# Minibinder variants against a Reichenbachiella response regulator

The target was a response regulator transcription factor from Reichenbachiella, possibly a single domain of it.

Target sequence: MNLSEREKEVLTLIVKEFSSQEIAEKLKISVRTVDTHRKHIGKKLKTKSLIGLTKYAIQIGMIEGFRYSEQK

Starting minibinder sequence: SLTREQIKNLTLDTLDIADEAKNEAEFEARFLGLIGDKSKNEIFEFLEVLVQVVPDDWAARVVKVMKRNKPELGRFAERRLKEKIKRKAAK

Predicted structure:
């Protein structure tokens, strides 16, 4: 099951443990829209738990850069 | 020294153990079994990544196991977790 590019952006922020409000601010969308994305992600991945979402993110390489420096 | 793929697989296995274990004793036994054939330096490399990647509550669970069983590595992992939490709070 593949996520859209927008869904991948939201998932990345979820696994970094940002709140729906923080995600909304970062993506410049409403909290309601963030919550809709969270529902769709959970449905596609068949999990809403933070652990399940984190496992998926690791599997697809979304956080493979764990040794990466944050360059400016 | 562990490869990035080895660290990824150890991390995924840790999360699977966390999902599957019925209690803390089972989690501890299975996690220790997972790392049982790794050298001290390899465990160090793995824990440094694990703490950064998994949710804070699960990292804390691993820290507790390590402090009980391999205190030097446990204190290292605890320090890294505290630094991670501090960085997030300073944002």

Every structure and binding outcome described here was computed rather than measured.

## Helix 1 and the surface around target K55

The L12A mutant, altered in binder helix 1, was predicted to bind less avidly than the starting design, which served as the baseline. L12 had rested against target K55, I58 and Q59, whereas the alanine version could not be placed on the target with confidence. A methyl group was probably too small to cover the nonpolar surface that leucine reached. L12 was retained.

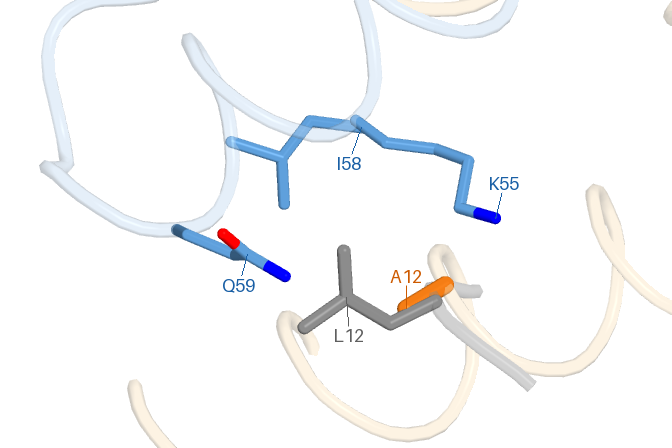
Binder mutation L12A beside target K55, I58 and Q59, with the old side chain in gray, the new one in orange and target residues in blue. Only one of the repeated predictions is pictured each time, with dashes for its possible hydrogen bonds; some don't hold up in repeat predictions, and the text doesn't count them.

One helical turn along, L15D was modelled as a far worse binder than the baseline. L15 had leaned on target K55, and no reliable complex emerged without it. Although aspartate can pair with the charged tip of a lysine, this position seemed to need hydrocarbon contact, and burying a carboxylate is costly. The mutation was dropped.

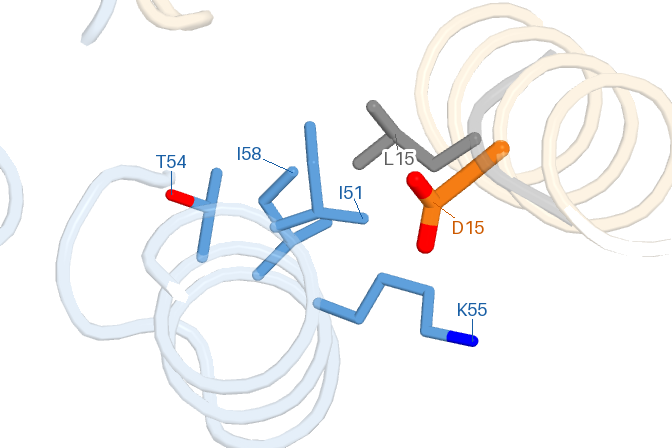
L15D laid onto the earlier design's pose, with target I51, T54, K55 and I58.

The binder bearing L12E and D16E, both in helix 1, underperformed the baseline in the predictions. Originally L12 had covered target K55, I58 and Q59 while D16 formed a salt bridge with that lysine. The mutant's placement was uncertain. Adding charge at a hydrophobic contact was a plausible cause, but the longer acid at position 16 could also have contributed. Neither mutation was kept.

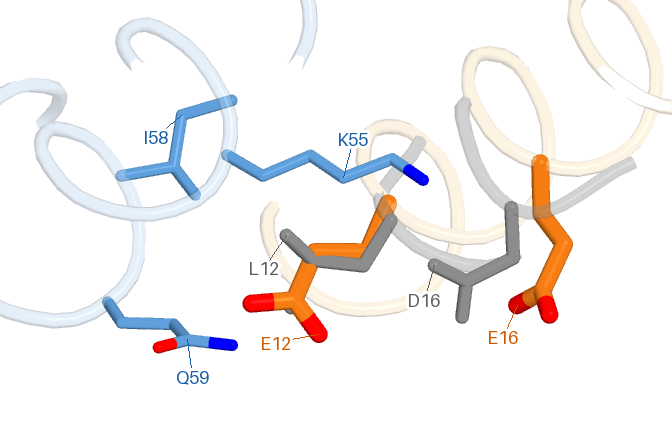
L12E and D16E with target K55, I58 and Q59.

## Helices 1 and 4

Bearing D19E in helix 1 and D56I in helix 4, the binder was expected to bind more strongly. E19 preserved the salt bridge to target K55 and, being one methylene longer, also reached target I51. D56 had put a negative charge close to target E17. I56 replaced that with a packing contact and kept the backbone hydrogen bond to the same residue. Elsewhere, binder K88 lost its salt bridge to target E17. Added packing and relief of repulsion were both reasonable explanations, though neither mutation was tested alone. The double mutant became the baseline.

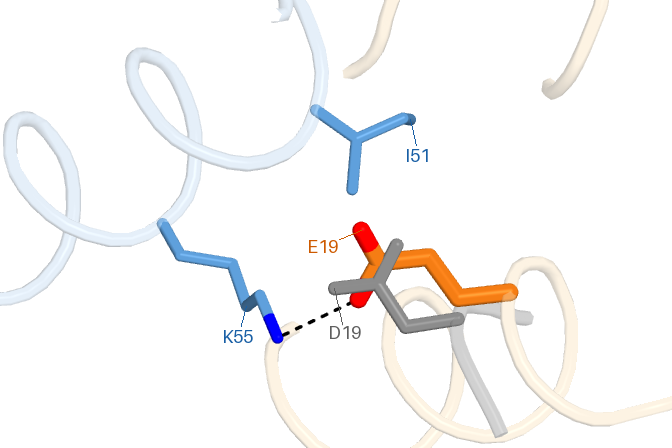
D19E with target I51 and K55.

The R4Y mutant, near the start of helix 1, was judged likely to bind about as well as the baseline. R4 had lain against target Y68, while the tyrosine only grazed target I58 and G61, and binder L15 lost contact with target T54. The aromatic ring apparently found no snug site, and R4 stayed.

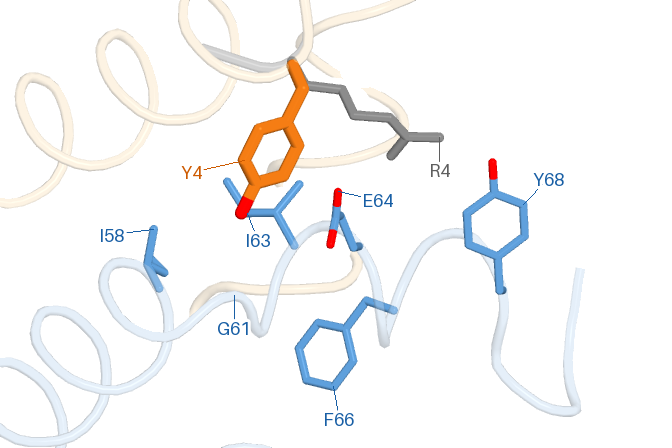
R4Y with target residues including I58, G61, F66 and Y68.

L15Q, in the middle of helix 1, was a far worse predicted binder than the baseline and was discarded. In this background L15 had contacted target I51, T54 and K55, and glutamine left the binding arrangement unresolved. Because a neutral amide fared badly just as aspartate had, loss of the hydrophobic side chain seemed a better explanation than charge alone.

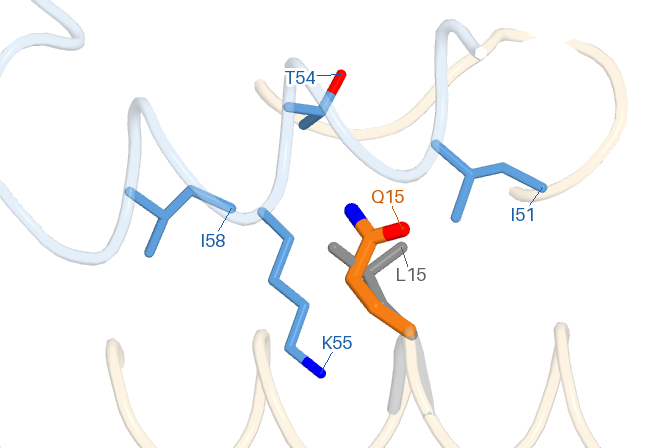
L15Q with target I51, T54, K55 and I58.

The binder bearing L12N was computed to underperform the baseline. Where leucine had fitted against target K55, I58 and Q59, asparagine merely brushed K55 and I58. Together with the alanine and glutamate mutants, this suggested that position 12 needed both bulk and nonpolar character. The baseline was unchanged.

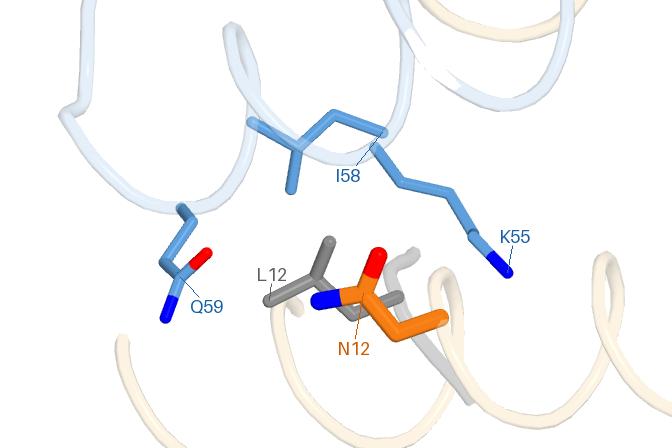
L12N with target K55, I58 and Q59.

## The binder's C-terminus and the target E17–F18 loop

With K91Q at its last residue, the binder was predicted to hold the target more strongly. K91 had made no consistent contact, whereas Q91 settled against target F18. A neutral amide can lie against an aromatic ring and is less costly to withdraw from water than a charged amine, which may explain the gain. K91Q was carried forward.

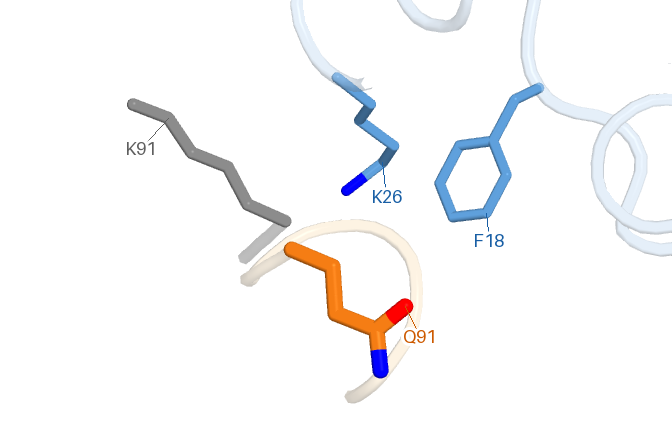
K91Q with target F18 and K26.

The K88R mutant in helix 5 was expected to bind about as avidly as this new baseline. K88 had hydrogen-bonded to the backbone of target E17 and packed against target E17 and F18. Arginine kept the hydrogen bond and the F18 contact, but not the packing with E17. Either long, basic side chain seemed adequate, and lysine remained.

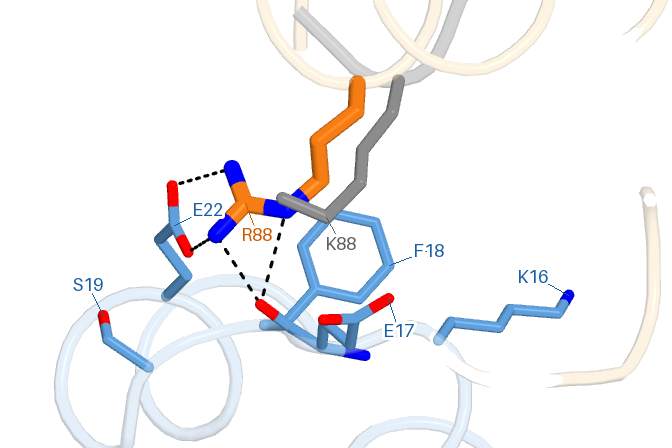
K88R with target K16, E17, F18, S19 and E22.

## Helix 3 and the target's C-terminal segment

E48F, in helix 3, was modelled to be about as good a binder as the baseline. E48 had not engaged the target steadily, while F48 met target Y68. Binder R4 also gained contacts with target F66 and R67, which brought the positive charges of the arginines close together. That repulsion may have offset the added packing. The mutation was not adopted.

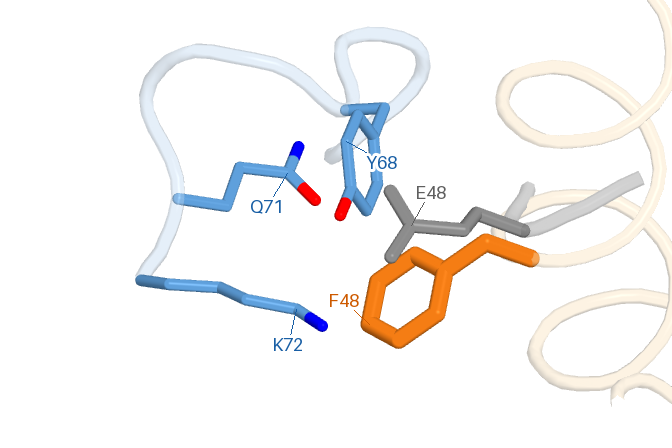
E48F with target Y68, Q71 and K72.

The binder bearing I43A, earlier in the same helix, performed like the baseline in the predictions. Neither isoleucine nor alanine made a lasting contact with the target, which was probably why trimming the side chain mattered so little. I43 was left in place.

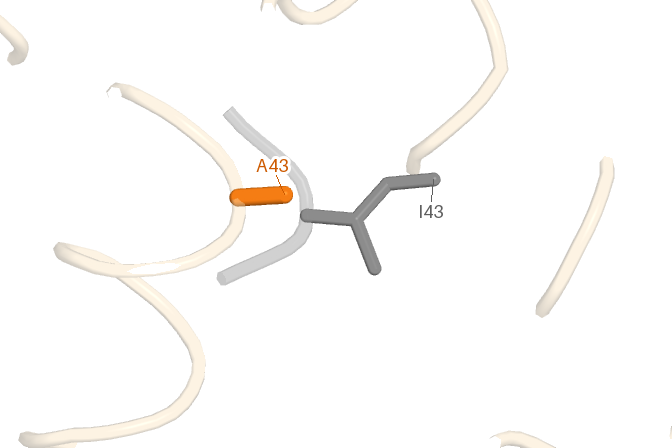
I43A, with no target residue close enough to be drawn.

With Q52E, also in helix 3, predicted binding strength was essentially unchanged. Both glutamine and glutamate lay against target F66, and binder V49 picked up a contact with target I63. The similar shapes of the amide and the acid appeared to count for more than their difference in charge. The baseline kept Q52.

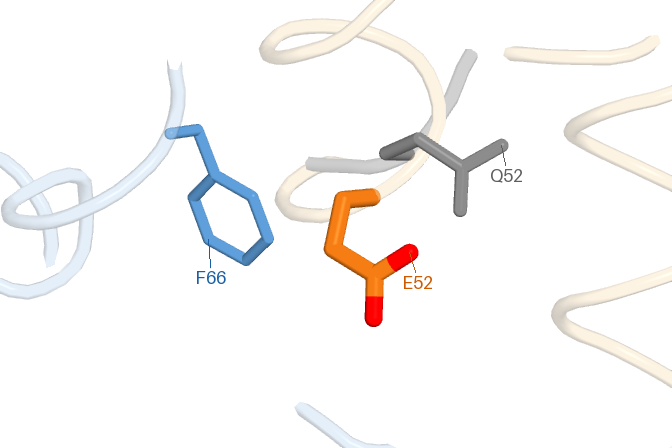
Q52E with target F66.

## Helix 1, the loop after helix 3 and their neighbors

The mutant combining L15E and D16P in helix 1 was predicted to bind far less avidly than the baseline. L15 had sat against target I51 and K55, and D16 had paired with that lysine, but the mutant gave no dependable model of the complex. Glutamate put charge at a hydrophobic position, while proline removed an acid and could have distorted the helix. Their effects could not be separated, and both were dropped.

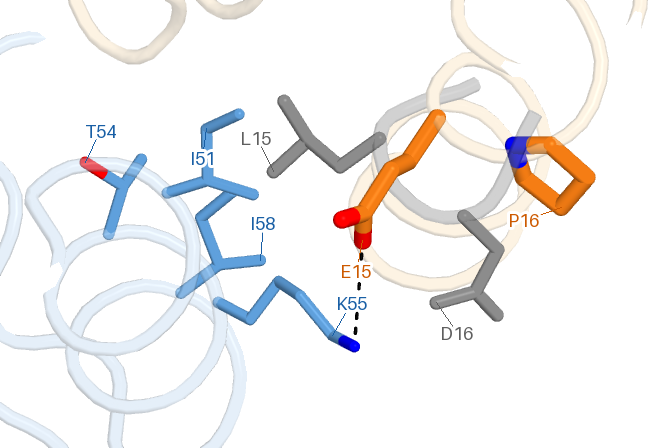
L15E and D16P with target I51, T54, K55 and I58.

V54K, in the loop between helices 3 and 4, was computed to be a far worse binder than the baseline. V54 had only skimmed target E17 and T54, yet the lysine mutant could not be positioned reliably. Such light contacts did not explain so large a loss. Valine may have supported the loop's shape in a way that a long, charged side chain could not. Lysine was rejected.

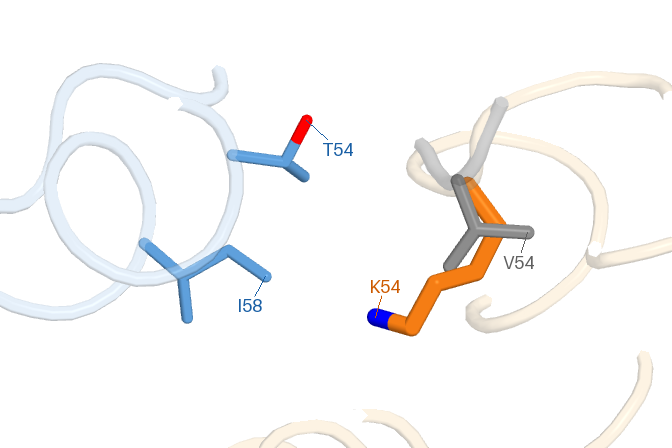
V54K with target T54 and I58.

The binder bearing D16Q in helix 1 and P55N in the loop underperformed the baseline by a wide predicted margin. The salt bridge from D16 to target K55 disappeared, and Q16 found no stable partner. P55 had touched target L50, I51 and T54, whereas N55 met target E17 and L50. Binder K88 and Q91 also both lost hold of target F18. The missing charge pair, a more flexible loop or both could have been responsible. Neither mutation was carried forward.

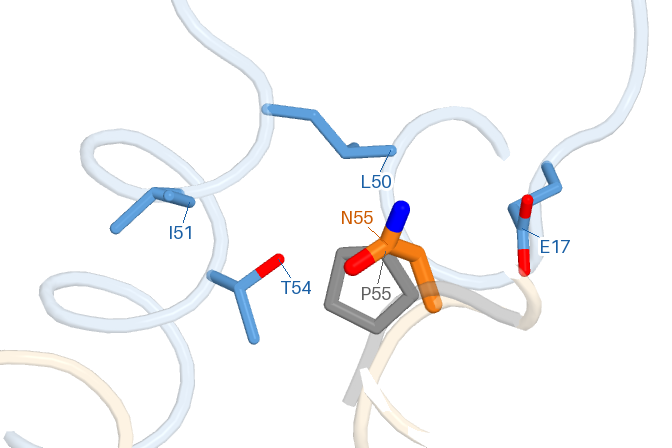
P55N with target E17, L50, I51 and T54.

Bearing the V54I substitution in the loop, the binder was expected to bind more strongly. Valine had been in marginal contact with target E17 and T54, and isoleucine only brushed E17. Binder P55 also lost its contact with target T54, so the contacts did not account for the gain. A slightly larger hydrophobic residue might have seated the loop better, an idea also consistent with the lysine result. V54I joined the baseline.

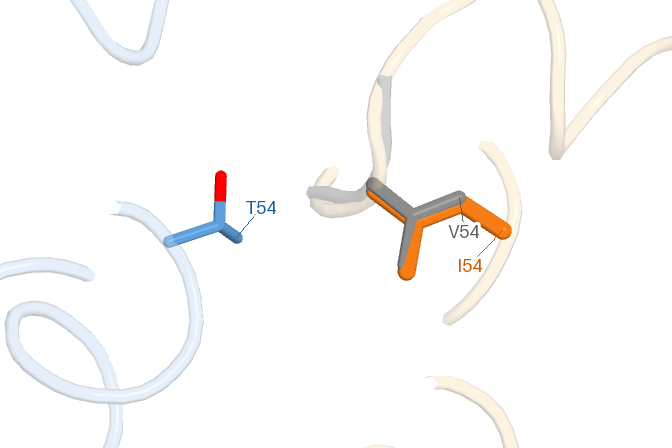
V54I with target T54.

The mutant pairing P55R in the loop with K88D in helix 5 was judged likely to bind far less avidly than the baseline. P55 had rested on target L50, and K88 had engaged the backbone of target E17 while packing against target E17 and F18. No trustworthy arrangement was obtained for the mutant. Arginine may have crowded or loosened the loop, and aspartate may have repelled target E17, but neither effect was isolated. Both were set aside.

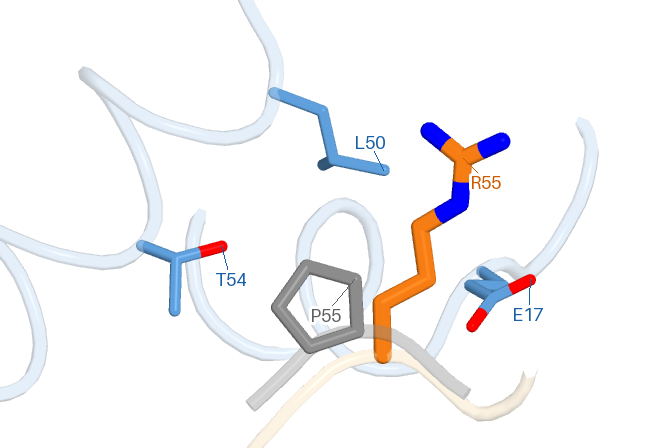
P55R with target E17, L50 and T54.

I56M, at the start of helix 4, was about as good a predicted binder as the baseline. Methionine reproduced both the packing of isoleucine against target E17 and its backbone hydrogen bond to that residue. Branched and unbranched nonpolar side chains seemed to serve similarly, and I56 was retained.

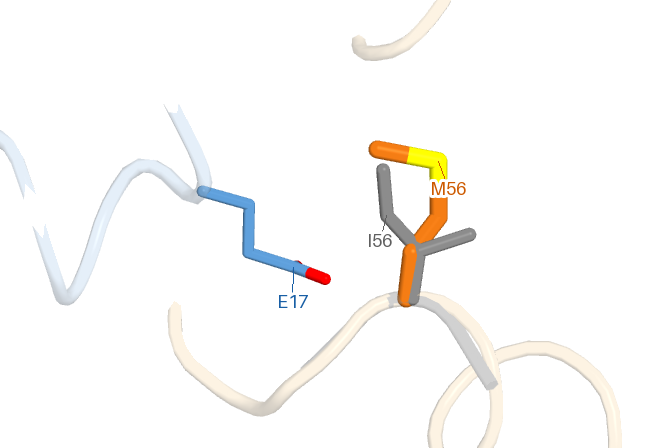
I56M with target E17.

## The interface as a whole

The best design carried D19E, V54I, D56I and K91Q. It was predicted to bind far better than the starting design, and its interface was modelled with confidence.

Final sequence: SLTREQIKNLTLDTLDIAEEAKNEAEFEARFLGLIGDKSKNEIFEFLEVLVQVIPIDWAARVVKVMKRNKPELGRFAERRLKEKIKRKAAQ

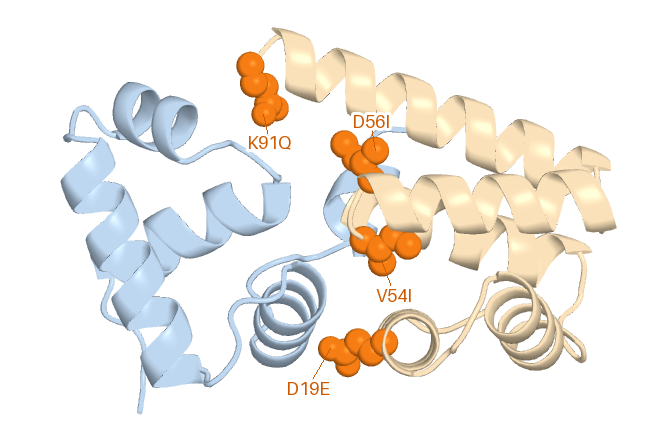
The whole final complex, with the target in pale blue, the binder in pale orange and the side chains that differ from the start as orange spheres.

The predictions favored a binder that covered target I51, T54, K55, I58 and Q59 with hydrophobic side chains, chiefly leucines at binder positions 12 and 15. Beside them, the acids D16 and E19 paired with target K55. Binder V53 and W58 added nonpolar contacts with target I63 and I51, respectively, and binder K8 lay against target I58, although these positions were never varied.

In and around the binder loop, the preferred combination was isoleucine at 54, proline at 55 against target L50, and isoleucine or methionine at 56 beside target E17. At the C-terminus, lysine or arginine at 88 reached the backbone of target E17, and glutamine at 91 suited target F18. The mutations tried at binder positions 4, 43, 48 and 52 made little predicted difference, even when they added contacts.

The predictions disfavored small or polar residues at binder position 12, polar or acidic ones at 15, and lysine at 54. They also argued against removing the acid at 16, placing proline there, replacing P55 or putting an acid at 88, though these cautions rested only on double mutants.